# Side-chain preferences at a nanobody interface with a DUF493 protein

The target is a DUF493 domain-containing protein from Bacteroidota, and the sequence used here may represent a single domain of it.

Target sequence: MEPSQFRDLLNENNAWPSVYMFKFICPSDASTIAEVKGLFQGEISDLVMRDSSNGNYVSITIKTRVHDAGEVITYYEKASHIKGLMAL

The site brings together the target's N-terminal helix, a later helix, several strand residues and the C-terminal tail. The binder is a nanobody of 122 residues.

Starting design: QVQLQESGGGSVQAGGSLTLSCAASGYTSSIYLMGWFRQAPGKENEGVAAINLRGGLATYADSVKGRFTISRDNAKDTVYLRMNSLKPEDTAIYYCASSTLPVFEREAFDYWGQGTQVTVSS

In silico complex, binder last:
């Protein structure tokens, strides 16, 4: 896949700057959750967490202001250093 | 630069099983997700399953949940898709793909295999 396709998708679906919603799924593990929150370093405008029905996973929804698609991609690049994460 | 090679496709009767394999080579240490997408005639390419190579978390499309299992063998840089209880609707070309990002979205996958045909007869 060409590197620009995800950037193009983001630009087609968003007007910048905007508040962008990240949705992560990870094991319900305190250190992983802390790493996810730490990606944003106090720039979070909203945070919602929901456990799975059996408690093995957590959904973390984070809203933050972003200025362009590149900033969104940068957040995902930083997230790739966190073990066991999936973004939806 | 990553290369992906699928295998294990074929024809099977409804209710049957197949296991697909995808072997990754090249810069495999850069891979965060591996997954399977499928393309049926006249339909859009859709995500089927993905697995995080750095923690084993797997996710599935609703249409295959409970029937398909994605798994990994990191020592071989290989992922598997075990497909049970196959239906004619599962007939498609199945593509293996990899991403350096944790995002299960087709446009975020950088490298793609050539595809393997799965045909499920009624």
């Amino acid at each position: 896949m060409e590197p620009s396709q995800f950037r193009d998708l983001l630009n087609e679906n968003n007007a910048w700057p905007s508040v962008y919603m990240f949705k992560f799924i990870c094991p319900s593990d305190a250190s992983t959750i802390a790493e996810v929150k730490g990606l944003f370093q106090g720039e979070i405008s909203d945070l919602v967490m929901r456990d799975s029905s059996n408690g093995n996973y957590v959904s973390i929804t984070i809203k933050t202001r972003v200025h362009d698609a590149g900033e969104v991609i940068t957040y995902y690049e930083k997230a790739s250093h966190i073990k066991g994460l999936m973004a939806l | 630069q990553v290369q992906l090679q699928e295998s294990g496709g074929g024809s099977v009767q409804a209710g049957g099983s197949l296991t697909l394999s995808c072997a990754a080579s090249g810069y495999t240490s850069s891979i965060y997700l591996m997954g399977w997408f499928r393309q049926a005639p006249g339909k859009e390419n859709e995500g089927v399953a993905a697995i995080n190579l750095r923690g084993g978390l797997a996710t599935y499309a609703d249409s295959v949940k409970g029937r398909f299992t994605i798994s990994r063998d990191n020592a071989k840089d290989t992922v598997y898709l075990r497909m049970n209880s196959l239906k004619p609707e599962d007939t498609a070309i199945y593509y293996c793909a990899s991403s350096t990002l944790p995002v299960f979205e087709r446009e975020a996958f950088d490298y793609w295999g050539q595809g393997t045909q799965v045909t499920v007869s009624s």

Residues are numbered sequentially along each chain, without an antibody numbering scheme. All structures and effects on binding described here come from computation, and none has been measured experimentally. Each candidate is made from the current lead, the best design up to that point.

## The loops around target Y76 to A87

The first candidate combines P102->V and V103->L in CDR3, and the result is a large predicted loss. In the starting design, binder P102 rests against target Y76, A79 and S80 and shares a backbone hydrogen bond with A87, while binder V103 meets target F6 and Y76. The variant cannot be placed reliably on the target, so contacts do not explain the loss, and neither edit can be blamed alone.

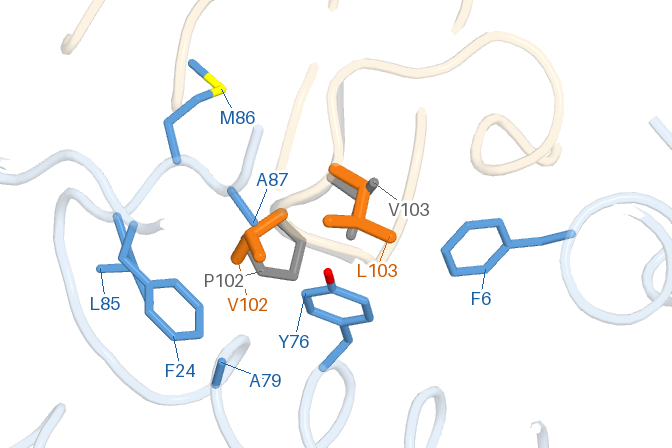
P102->V and V103->L are overlaid on the earlier pose near target F6, Y76 and A87, with old side chains in gray, new ones in orange and target residues in blue. Each close-up shows one of several predicted models, with close polar atoms joined by dashes; only those that persist from model to model count as bonds in the text.

Pairing Y32->I in CDR1 with L101->I in CDR3 is also strongly disfavored by the calculation. Binder Y32 lies against target S80 and L85 and hydrogen-bonds to the backbone of I82 and L85, while binder L101 touches target Y76 and E77. An isoleucine side chain cannot form such hydrogen bonds, but with paired edits and no dependable model of the complex, the cause remains open.

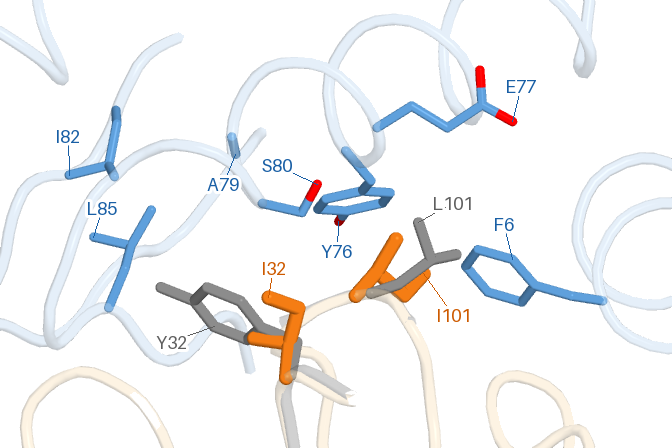
Y32->I and L101->I are superimposed on the earlier pose beside target Y76, E77, S80, I82 and L85.

With P102->L alone, the nanobody is predicted to bind far more weakly. No convincing bound arrangement emerges. Leucine may be too long for the space that proline occupies beside target Y76, A79 and S80, where the binder's backbone also approaches target A87.

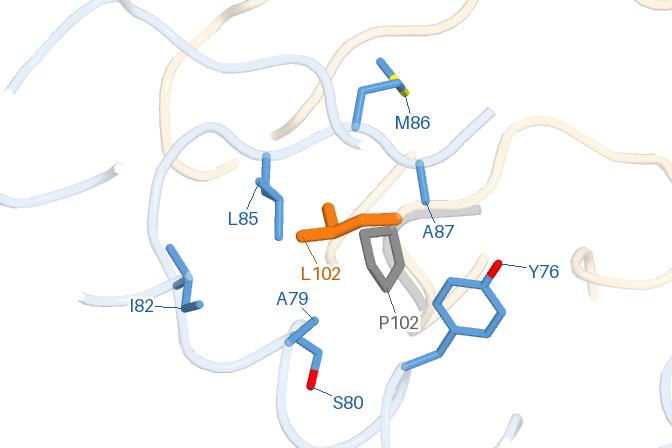
P102->L is laid onto the earlier pose among target Y76, A79, S80 and A87.

The CDR2 edit R54->Y is predicted to be severely damaging. Binder R54 hydrogen-bonds to the backbone of target S80, and its own backbone pairs with target G84. A rigid aromatic ring may fit poorly where a flexible polar side chain sat, although the variant's placement is too uncertain to confirm this. The starting design remains the current lead.

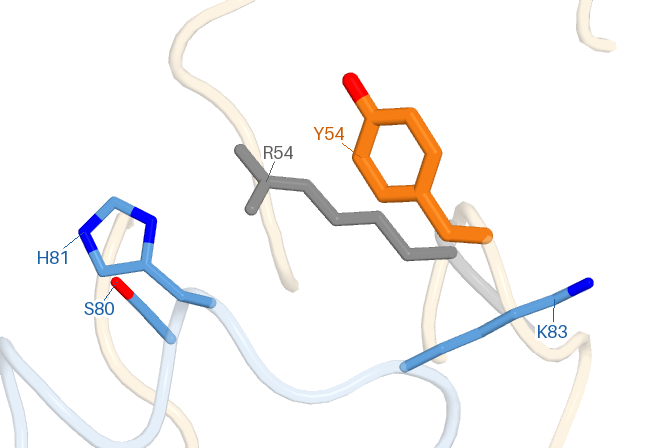
R54->Y is shown on the earlier pose with target S80, H81 and K83.

## CDR3 and the target's chain ends

Reversing a CDR3 charge with E105->R produces a predicted gain. The glutamate only grazes target L9, whereas the arginine comes within reach of target F6, L9, Y20 and L88, though still lightly. Its length may help it span this gap, and its positive charge could suit the carboxylate at L88, where the modelled target chain ends. This candidate becomes the current lead.

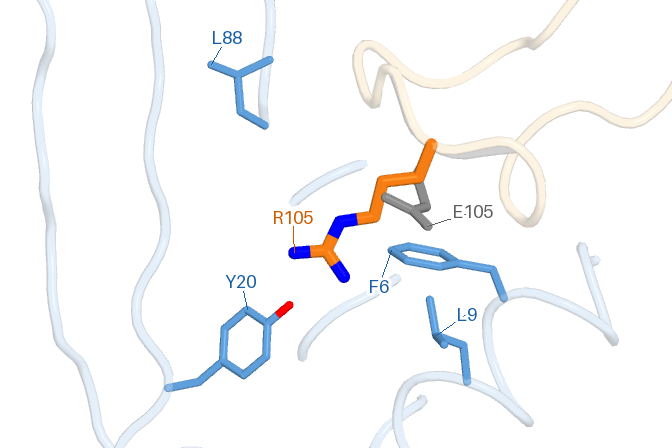
E105->R is shown with target F6, L9, Y20 and L88.

When the same position is edited again, R105->S, the modelled interaction gets weaker. Serine retains only a marginal contact with target L9. This suggests that arginine contributes reach or positive charge of its own, beyond simply removing an acid, and R105 is kept.

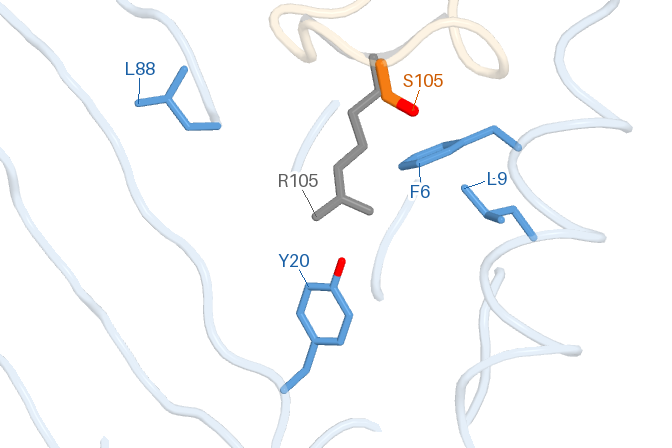
R105->S appears beside target F6, L9, Y20 and L88.

L101->F, also in CDR3, is predicted to be tolerated, with no clear change. Phenylalanine preserves the leucine's contacts with target Y76 and E77 and extends to E2, P3, F6 and I73. The contacts do not explain why this broader footprint brings no benefit, and the current lead keeps L101.

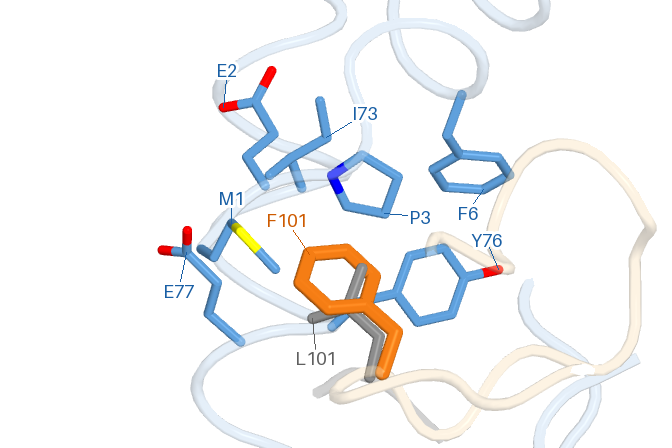
L101->F is drawn among target E2, P3, F6, I73, Y76 and E77.

At the end of CDR3, Y111->F leaves predicted binding essentially unchanged. The tyrosine leans on target M1, while phenylalanine, lacking the hydroxyl, makes no persistent contact with the target. That contact therefore appears to matter little. The edit is not carried forward.

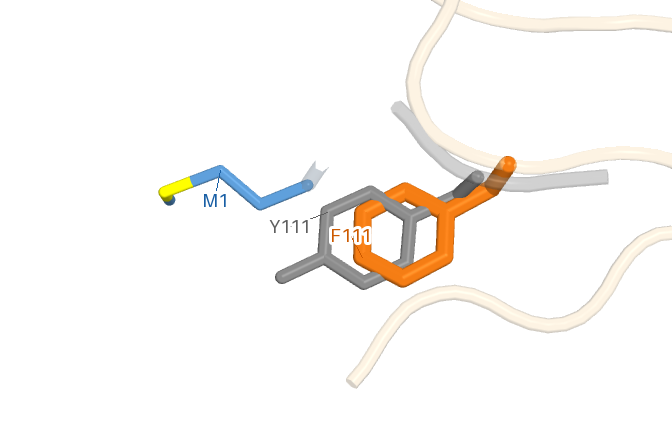
Y111->F is shown next to target M1.

## The target's later helix and tail

Enlarging the CDR1 ring with Y32->W leads to a predicted loss. Tryptophan touches target S80 and H81 but gives up the tyrosine's packing against L85 and its hydrogen bonds to the I82 and L85 backbone. Elsewhere, binder R54 loses its bond to target S80, and binder E107 loses its contact with target Q5 and its backbone bond to F6. The bulkier ring plausibly shifts the nanobody's seating, and it is not adopted.

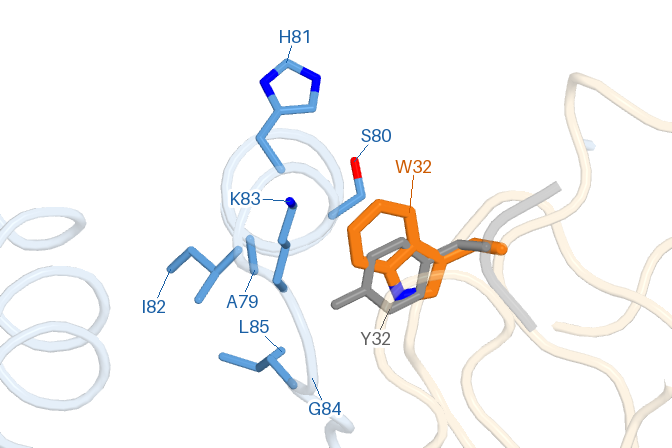
Y32->W is drawn with target S80, H81, I82 and L85.

P102->V, now made on its own, is favored by the calculation and joins R105 in the current lead. Valine keeps the backbone pairing with target A87 and the contact with S80, while trading Y76 and A79 for M86. Unlike proline, it has a backbone NH to donate, and its backbone now hydrogen-bonds to target S80. These changes apparently outweigh the loss of bonds from binder Y32 to target I82 and L85, and from binder R54 to target S80.

Since leucine offers the same NH, valine's compact shape probably matters too. The result casts suspicion on V103->L in the first candidate, although that candidate also lacked R105, so the comparison is imperfect.

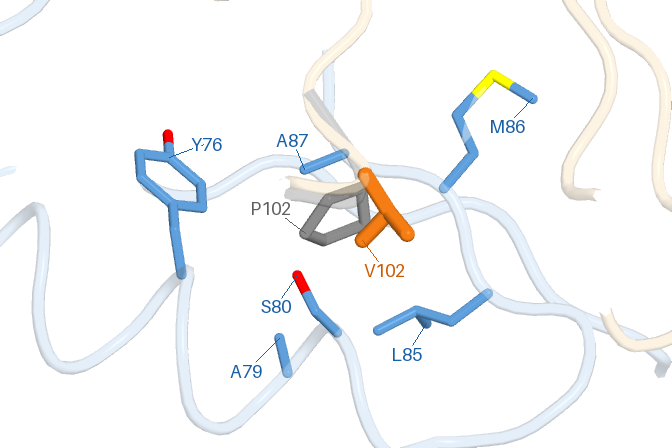
P102->V is shown among target Y76, A79, S80, M86 and A87.

The next candidate combines Y32->K in CDR1 with T59->Y in CDR2 and is predicted to bind more tightly. By now binder Y32 contacts only target S80, and lysine does the same. Where binder T59 reached only target M86, the tyrosine covers I25, M86 and L88, a hydrophobic patch suited to a broad ring. Binder R54 also gains a hydrogen bond to the backbone of target H81 and a contact with K83. The added packing is a plausible source of the gain, but neither edit is tested alone. Both pass into the current lead.

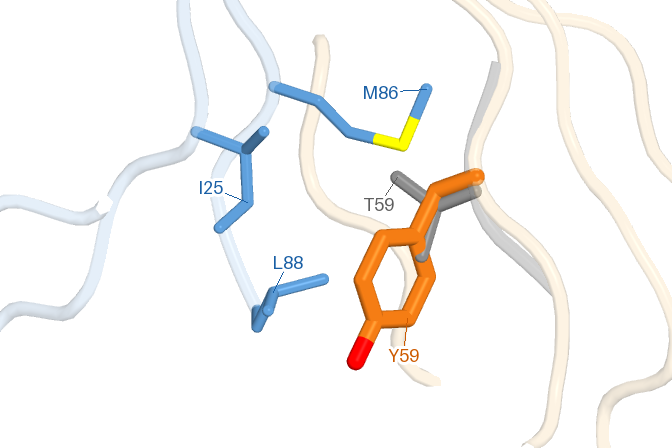
T59->Y is shown against target I25, M86 and L88.

## CDR3 and CDR2 on either side of the tail

The conservative CDR3 edit R106->K makes no appreciable difference to the prediction. Arginine has no lasting contact with the target, and lysine merely brushes target Q5, as might be expected of a peripheral position whose charge is preserved. R106 stays.

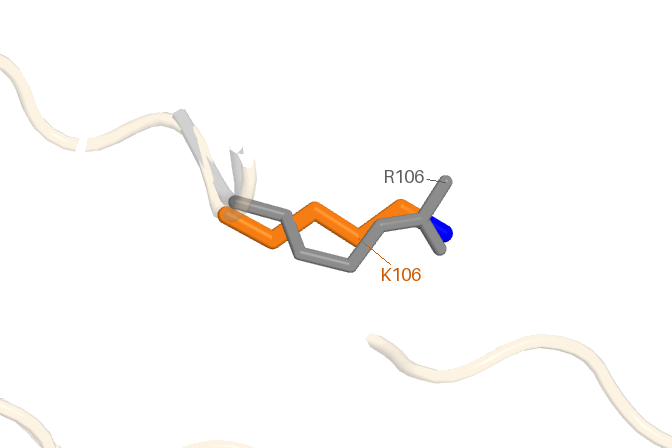
R106->K is shown with no target residue near enough to be drawn.

With L57->R in CDR2, the modelled interaction gets much weaker. Binder L57 nestles against target I25, C26, Y57, G84 and M86, of which arginine keeps only Y57 and G84. Binder N52 picks up a contact with target G84, but binder R54 parts from target K83, binder V102 parts from target M86, and binder E107 loses its backbone bond to target F6. A long, charged side chain probably cannot settle into this largely nonpolar surface, and leucine is retained.

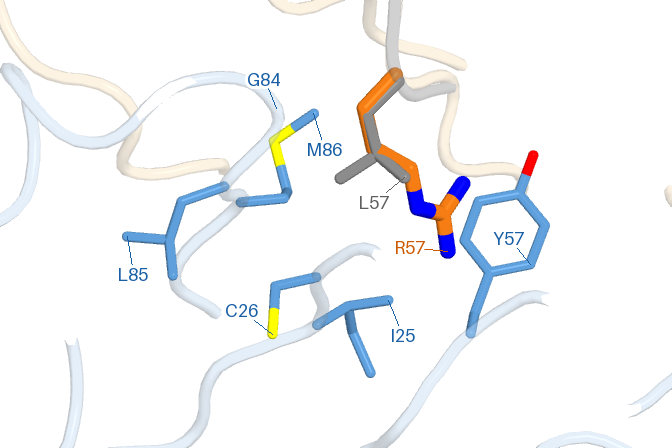
L57->R is drawn with target I25, C26, Y57, G84 and M86.

The calculation is indifferent to T100->M in CDR3. Threonine lies at the limit of contact with target M1 and S80, while the longer methionine rests firmly on M1. As at binder position 111, contact with the target's first residue seems to count for little, perhaps because chain ends tend to be mobile. The current lead is unchanged.

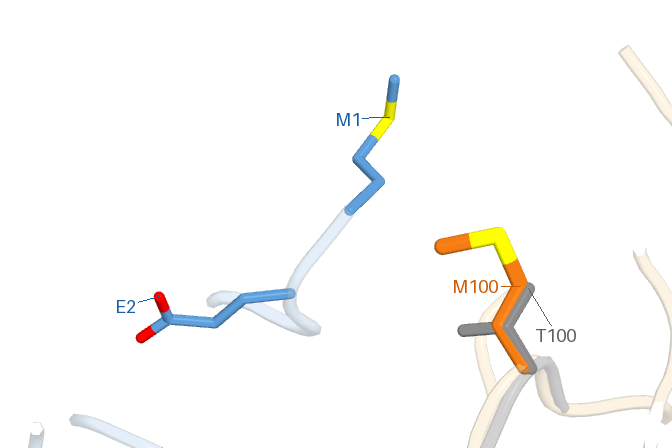
T100->M appears beside target M1 and E2.

Removing a CDR3 charge with E107->N is predicted to be neutral. Asparagine keeps the backbone hydrogen bond with target F6 and the contact with L9, and it no longer packs against Q5 or F6. Its backbone gains a bond to target S4, and binder R105 gains one to the backbone of target L88. The negative charge thus seems dispensable, but without a predicted gain E107 remains.

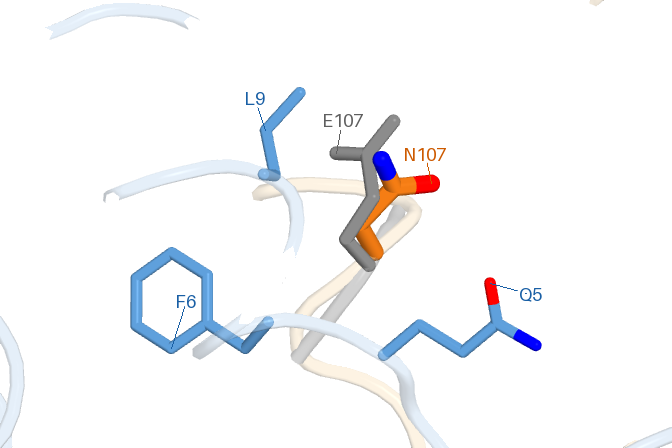
E107->N is shown with target Q5, F6 and L9.

In CDR2, R54->N leaves the modelled interaction about as strong as before. Asparagine loses the hydrogen bond to target H81 but preserves the K83 contact and the backbone pairing with G84. Binder L101 gains a contact with target Y76, while the packing of binder V103 and the backbone bond of binder E107, both with target F6, disappear. A smaller polar residue appears acceptable where tyrosine, in an earlier lead, was not. The edit is not retained.

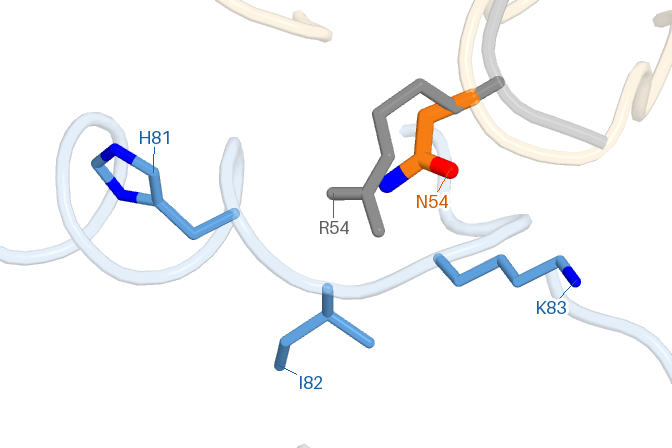
R54->N is drawn beside target H81, I82 and K83.

## The interface as a whole

The best design carries Y32->K, T59->Y, P102->V and E105->R. It is predicted to bind far more tightly than the starting nanobody, and its interface is modelled with confidence.

Final design: QVQLQESGGGSVQAGGSLTLSCAASGYTSSIKLMGWFRQAPGKENEGVAAINLRGGLAYYADSVKGRFTISRDNAKDTVYLRMNSLKPEDTAIYYCASSTLVVFRREAFDYWGQGTQVTVSS

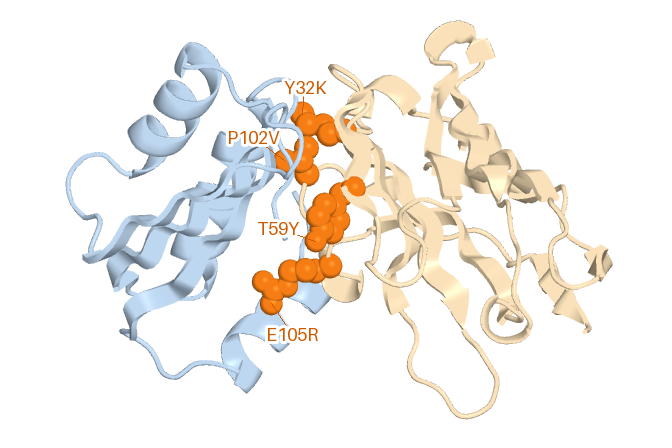
The final complex is shown with the target in pale blue, the binder in pale orange and the side chains that differ from the start as orange spheres.

The predictions favor a binder that hydrogen-bonds along the backbone of the target's tail and covers the neighboring hydrophobic surface. Binder R54 and N52 bond to target G84 and L85 respectively, and the backbones of binder V102 and F104 pair with target A87. Target M86 is surrounded by binder L33, A50, L57, Y59, V102 and F104. A second cluster forms around target F6, from binder L101, V103, R105, E107 and A108.

The favored side chains are a hydrophobic one at binder position 57, a compact one with a free backbone NH at 102, and a long, positive one at 105, which in the final model lies against target F6 and L88 and hydrogen-bonds to Y20. An aromatic ring at 59 is favored in combination with lysine at 32, and position 54 accepts polar arginine or asparagine.

The predictions argue against arginine at 57, leucine at 102, tyrosine at 54, tryptophan at 32, and serine or glutamate at 105. V103->L, Y32->I and L101->I remain suspect, having appeared only in disfavored pairs. The single edits tried at 100, 101, 106, 107 and 111 change little, so extra contact with the target's extreme N-terminus is not, by itself, expected to tighten binding.